# Editing a minibinder against a Sphingomonas Rha family regulator

The starting design was an 81-residue helical minibinder that rested its first and third helices against an Rha family transcriptional regulator from Sphingomonas. All structures and binding effects described here were inferred by computation, and none was observed in an experiment.

Target sequence: MHNPAEALIDALGGTTAVSRLTDAPLSTVHSWRKNGIPRSRLSHLRLAVKVAKVDVDFDRLAVGVTPEAARAA

Starting binder: SNDDDEALRIGVEIVEIAQANPGARVASPAGRRIISLLRRFIRALRRNDDDDGPSTVRLVLTALRENVPDLADEFERLLAQ

A model of the two together, with the target as the first chain:
């Protein structure tokens, strides 16, 4: 696991956990691992993490997770 | 876009107030602030035709149900308008 999107997803408990947090299909979350998390999806995930009170430093973990950031790296 | 972020920013603020004020009544200072934010939240969601709308509503309703159930009931009433 080398990219920031995978690191964030794993910190939140993995693909299934993120799928449950967001109501996104597993295939969509798999796509986020590979391609990055679009900005609007990242904002929605932030809300879900807050509601569930998941104990992570979301702002720090979210650095570099968008597709734009992944392409620049 | 910025419009998508507006509803989600308001949603986070609602959740923060609800989690900080368990049991708050509709007529309380926290309750009145949540109601004001809920009206703006609904307007922002309705301006955005995105697929996450229903999930975003469910997330906010979940936090309201868990922390301030009177405000959860009010949110459902506002949504029905």
């Amino acid at each position: 696991m080398h990219n920031p999107a995978e690191a964030l997803i794993d910190a939140l408990g993995g693909t299934t956990a993120v799928s449950r947090l967001t109501d996104a299909p597993l295939s969509t979350v798999h796509s986020w691992r590979k391609n990055g998390i679009p900005r609007s999806r990242l904002s929605h995930l932030r809300l879900a993490v807050k509601v569930a009170k998941v104990d992570v430093d979301f702002d720090r973990l979210a650095v570099g997770v968008t597709p734009e950031a992944a392409r620049a790296a | 876009s910025n419009d998508d972020d507006e509803a989600l920013r308001i949603g986070v603020e609602i959740v923060e107030i609800a989690q900080a004020n368990p049991g708050a009544r509709v007529a309380s200072p926290a309750g009145r602030r949540i109601i004001s934010l809920l009206r703006r939240f609904i307007r922002a969601l309705r301006r955005n035709d995105d697929d996450d709308g229903p999930s975003t509503v469910r997330l906010v309703l979940t936090a309201l149900r868990e922390n301030v159930p009177d405000l959860a009931d009010e949110f459902e009433r506002l949504l029905a308008q």

Most of the site lay along one target helix, where L47, A48 and V51 formed a nonpolar patch flanked by S43, H44, R41 and K50. From binder helix 1, L8, V12 and V15 lay along this surface, with E16 and Q19 reaching target K50. Binder helix 3 placed L59, T62 and A63 on the patch, while its D52, S55 and R58 made polar contacts with target R41, H44 and D23, respectively.

Each mutant was built from, and compared with, the best design so far, called the reference. Edits always refer to binder residues.

## The nonpolar patch and its charged border

The first mutant, V15Y with L59V, was predicted to bind far worse. Binder V15 had rested on target K50 and V51, and L59 had spanned target H44, L47, A48 and V51. The mutant had no reliable docked arrangement. Tyrosine may have crowded the patch, or the shorter valine may have left a gap, but the effects could not be separated.

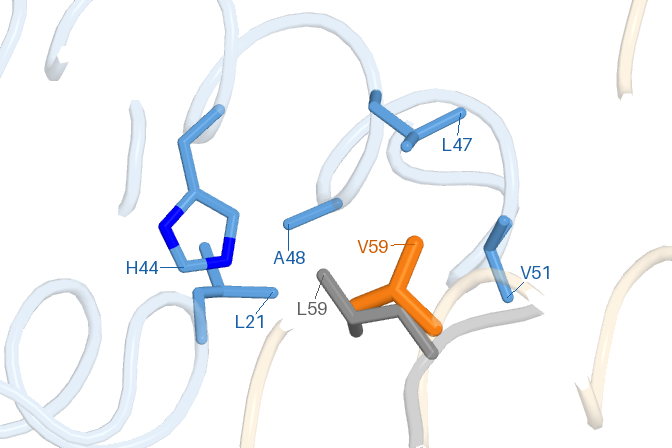
L59V beside target L21, H44, L47, A48 and V51, with the old side chain gray, the new one orange and target residues blue. Only one of the repeated predictions is pictured each time, with dashes for its possible hydrogen bonds; the text follows the consensus of the predictions, so the two can differ.

A27D was predicted to be neutral. Neither alanine nor aspartate in this binder loop made lasting contact with the target, so the added charge presumably faced solvent.

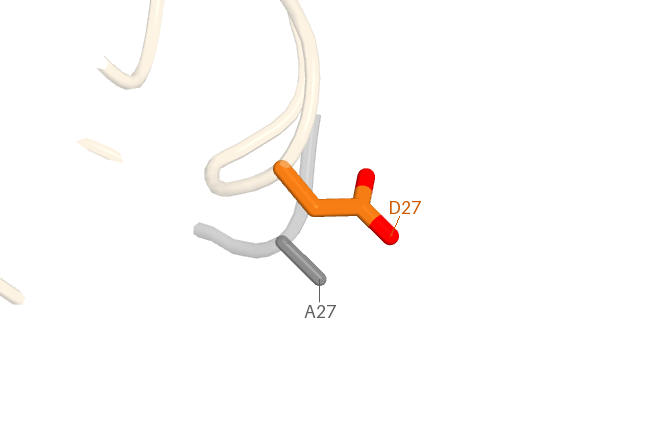
A27D, with no target residue near enough to draw.

E16D, in helix 1, was predicted to be tolerated, with no real gain. Aspartate is one methylene shorter than glutamate, yet it still lay against target K50 and kept the salt bridge. The long, flexible lysine could probably meet either acid.

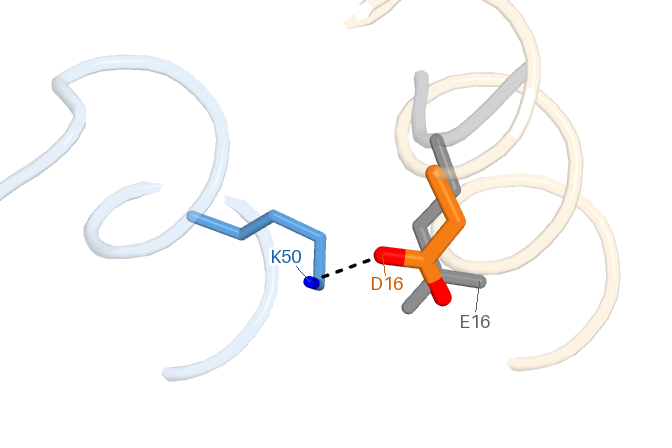
E16D next to target K50.

For R58K, in helix 3, the predicted effect was neutral. Lysine preserved the salt bridge to D23 in a target loop, suggesting that either positive side chain could serve here.

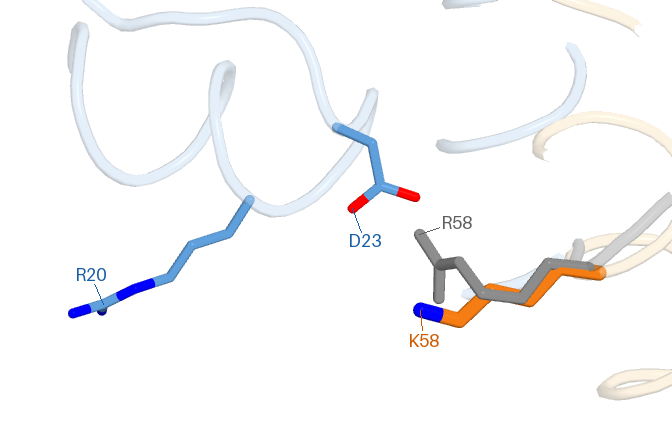
R58K near target R20 and D23.

Combining E16D with R47E left predicted binding about the same. The aspartate again paired with target K50, which binder V12 now touched as well. Binder position 47, in helix 2 and distinct from target L47, had no persistent target contact with either charge.

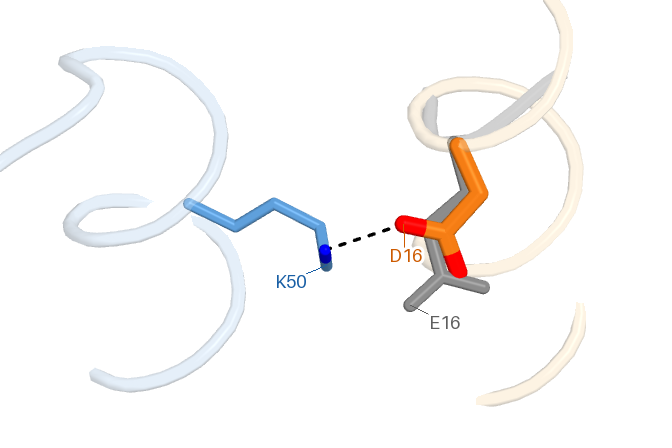
E16D and target K50 in the mutant that also carried R47E.

## Helix 3 and the outer surface

R58K together with L59M was predicted to be deleterious. Methionine retained target H44, L47 and A48 but lost V51, as did binder T62, and the lysine no longer held target D23. Since R58K alone had been neutral, the likelier cause was L59M or its combination with the lysine. A flexible, unbranched methionine may have fitted the patch less snugly than leucine.

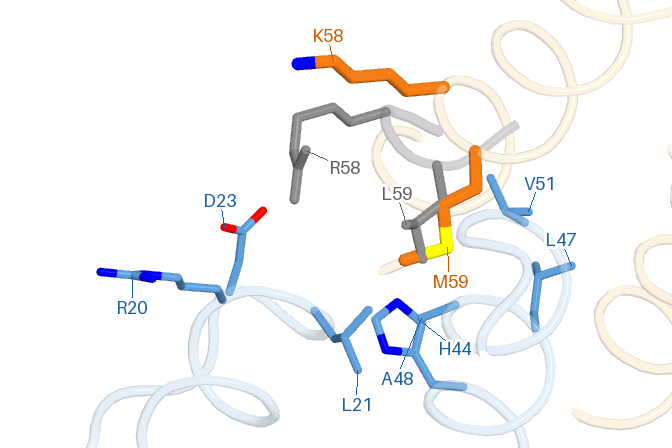
L59M and R58K with target R20, L21, D23, H44, L47, A48 and V51.

The D52S and L59T mutant was predicted to be severely damaging. Serine gave up the salt bridge to target R41 and hydrogen-bonded to the backbone of target S40 instead. Threonine still touched the patch and formed a hydrogen bond with target H44. Elsewhere, binder L8 shifted from target H44 and L47 to R46, and binder D5 lost its bond to target S43. The new hydrogen bonds apparently could not make up for a lost charge pair and a smaller, more polar side chain on the patch.

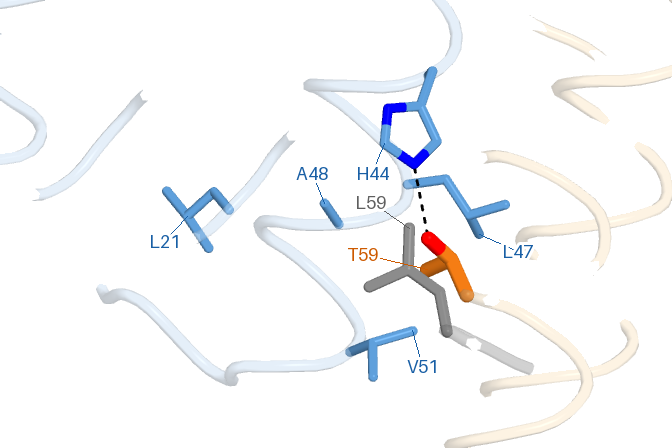
L59T among target L21, H44, L47, A48 and V51.

D73E, in helix 4, was predicted to be neutral. It kept the negative charge at a position that did not steadily engage the target before or after. The starting design was therefore still the reference.

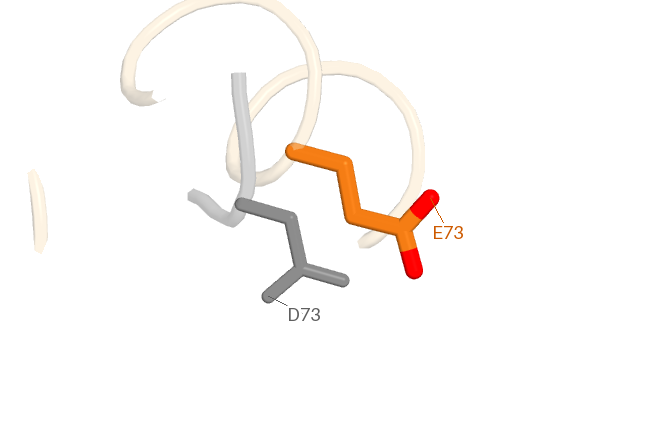
D73E, with no target residue within drawing range.

## Helix 1 and the N-terminal loop

V12T with R47E was predicted to be beneficial, and this mutant became the reference. Valine had lain against target L47, whereas the similarly shaped but polar threonine only grazed target L47 and K50. Binder E47 stayed clear of the interface.

The surrounding contacts shifted. Binder V15 gained target L47, S55 settled against target D23, and R58 hydrogen-bonded to the backbone of target L21. Meanwhile, binder L8 left target L47, D5 lost its bond to target S43, and E16 lost its salt bridge. R47E had done little alongside E16D, which pointed to V12T, although that edit was never tested alone. A lighter contact at position 12 may have let the helices seat differently.

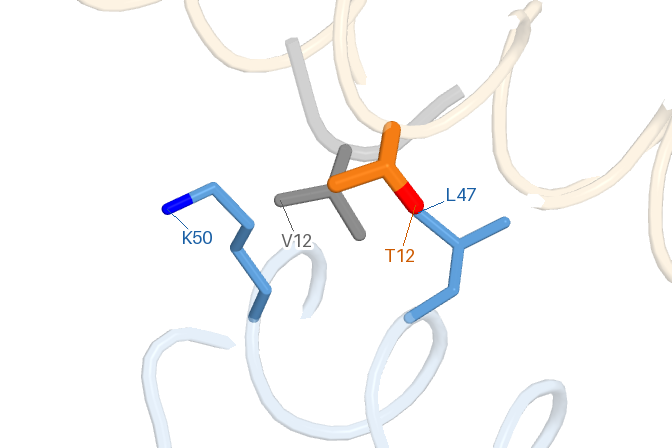
V12T near target L47 and K50.

D4A was predicted to be tolerated but no better. This N-terminal loop position made no stable target contact in either form, so its charge seemed dispensable.

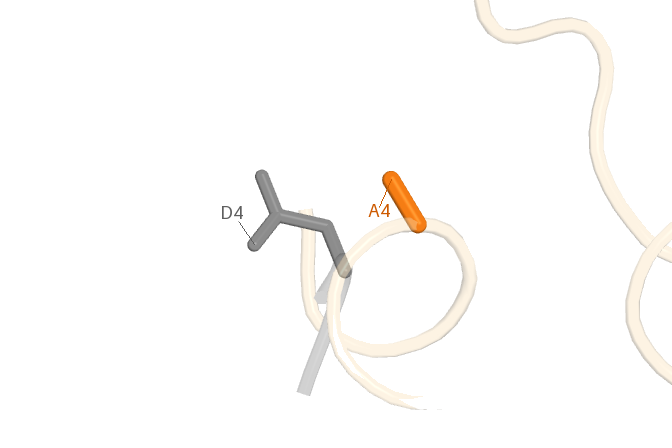
D4A, with no target residue close enough to show.

## Where the two helices met the target

Pairing S55A with A63V was predicted to be strongly deleterious. In the reference, binder S55 hydrogen-bonded to target D23, H44 and the backbone of T22, while A63 sat against target V51. No dependable complex emerged for the mutant. Alanine lacks serine's hydroxyl and valine needs more room than alanine, so either edit could have been responsible.

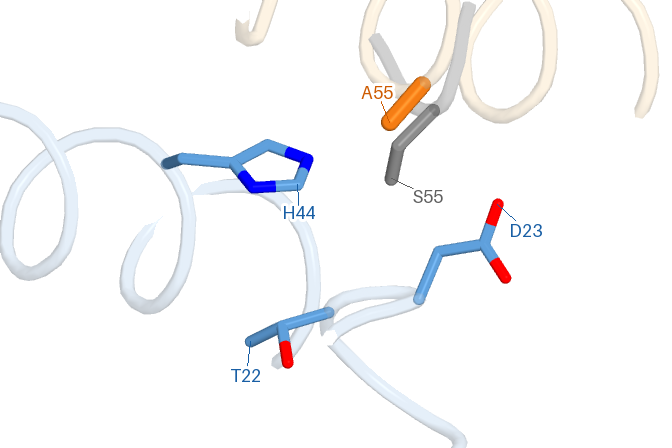
S55A with target T22, D23 and H44.

D52P was predicted to bind worse. Proline kept contact with target H44 but lost R41 and the salt bridge to it. Binder R58 also let go of the target L21 backbone, although T12 and E16 strengthened their contacts with target K50. This single edit suggested that the acid mattered, though proline may also have altered the backbone of helix 3.

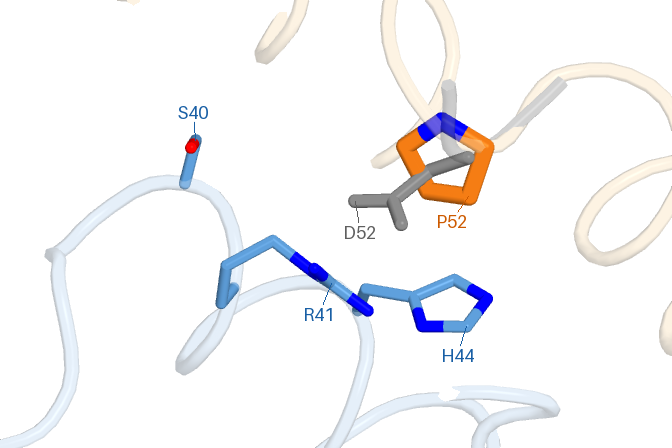
D52P beside target S40, R41 and H44.

For V15M with A63W, the prediction was severely damaging. Both original binder residues touched target V51, and V15 also lay on target L47 and K50. The mutant could not be docked with confidence. Enlarging two side chains aimed at the same spot plausibly pushed the helices away, though neither edit could be blamed alone.

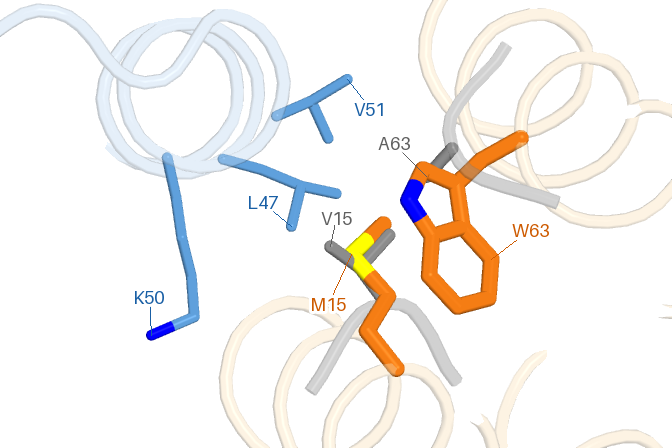
V15M and A63W around target L47, K50 and V51.

On this reference, E16D was predicted to be neutral. Glutamate had only leaned against target K50, whereas aspartate also formed a salt bridge. Restoring that pair brought no clear benefit, perhaps because water competes well for exposed charges.

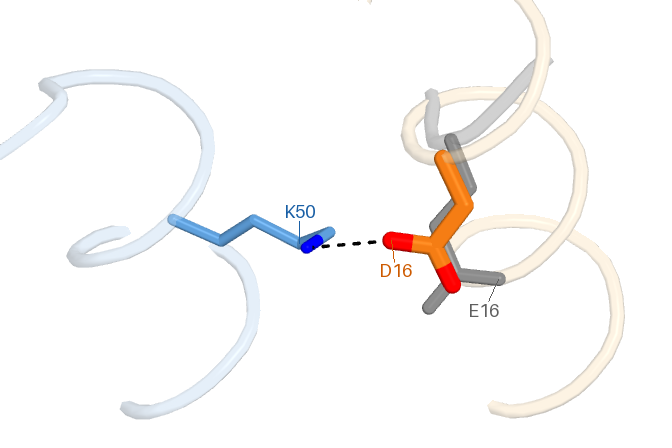
E16D facing target K50 in the V12T and R47E background.

D52S with R58Q was predicted to be deleterious. Serine touched target H44 but not R41, and glutamine lost both target D23 and the L21 backbone. Binder S55 also parted from target T22 and D23. Helix 1 gained contacts with target K50 and K53, but these apparently did not offset the loss of charge pairing along helix 3.

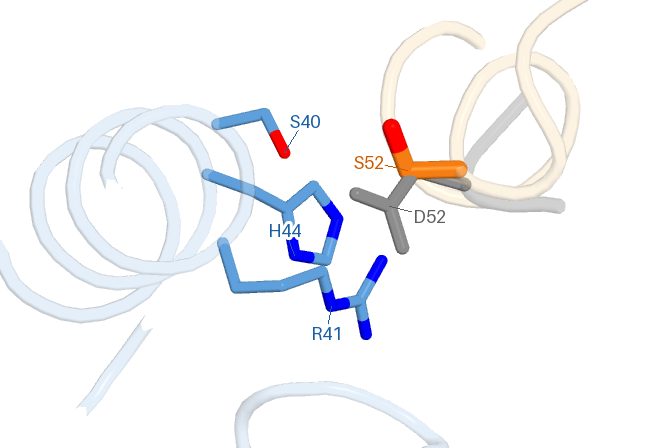
D52S near target S40, R41 and H44.

The mutant carrying V15Y and T56N was predicted to bind much worse. Tyrosine still touched target L47, K50 and V51, while position 56 went from brushing target H44 and L47 to brushing only H44. Binder E16 and Q19 lost their hold on target K50, and L59 left target H44. This pattern was consistent with a bulky ring propping the interface open, although T56N may have contributed.

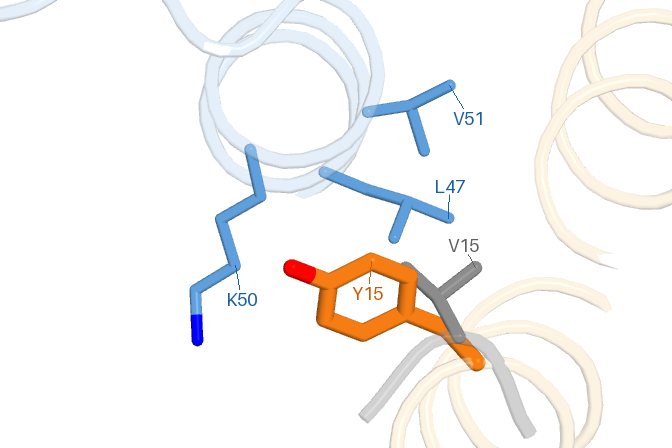
V15Y against target L47, K50 and V51.

L8A was predicted to be advantageous, and it became the new reference. Leucine had contacted target S43 and H44, while alanine touched only S43. Binder D5 now lay against target S40 and S43 and regained its hydrogen bond to S43. The smaller side chain probably let this end of the binder approach more closely. The gain came even though binder S55 lost target D23 and R58 lost the target L21 backbone.

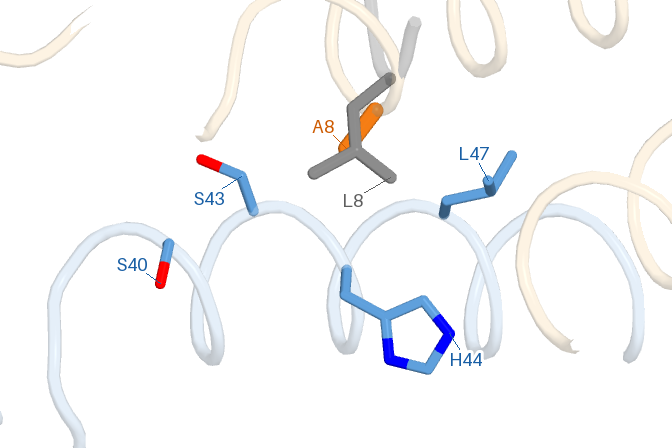
L8A with target S40, S43, H44 and L47.

V15I with S55T was predicted to be highly damaging. Binder V15 had sat on target L47, K50 and V51, and S55 had hydrogen-bonded to target H44 and the T22 backbone. The mutant yielded no trustworthy bound structure. Each edit added only one carbon, suggesting that at least one of these sites had very little spare room.

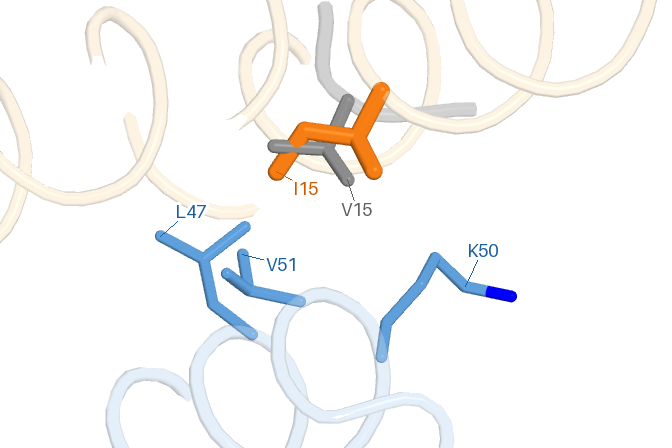
V15I beside target L47, K50 and V51.

## The complete interface

The best design carried L8A, V12T and R47E. It was predicted to bind far better than the start, with a confidently modelled interface.

Final binder: SNDDDEAARIGTEIVEIAQANPGARVASPAGRRIISLLRRFIRALRENDDDDGPSTVRLVLTALRENVPDLADEFERLLAQ

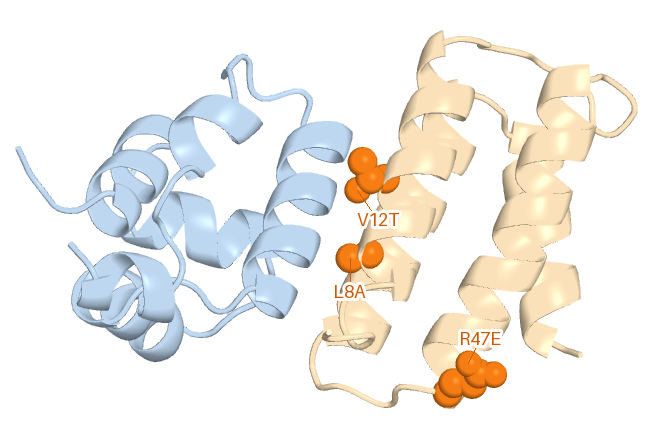
The whole final complex, with the target pale blue, the binder pale orange and the side chains that differ from the start as orange spheres.

The predictions favored a close nonpolar fit over target L47, A48 and V51. Binder V15 and L59 were central to it, supported in the final design by T56, V60, T62 and A63. Every mutant that enlarged position 15 or 63, or replaced L59, fared worse, although each carried a second edit. At the edge of the patch, the predictions preferred a small alanine at binder position 8, leaving room for D5 to reach target S43, and probably a threonine at position 12.

Around the patch, they favored an acid at binder position 52 for target R41, a small serine at 55 for target H44 and the T22 backbone, and a positive side chain at 58 for target D23. Either acid served at position 16 opposite target K50, and binder Q19 and E66 completed the rim at target K50 and K53. The changes they disfavored were added bulk over the patch, replacement of L59 or S55, and loss of the charge pairs on helix 3.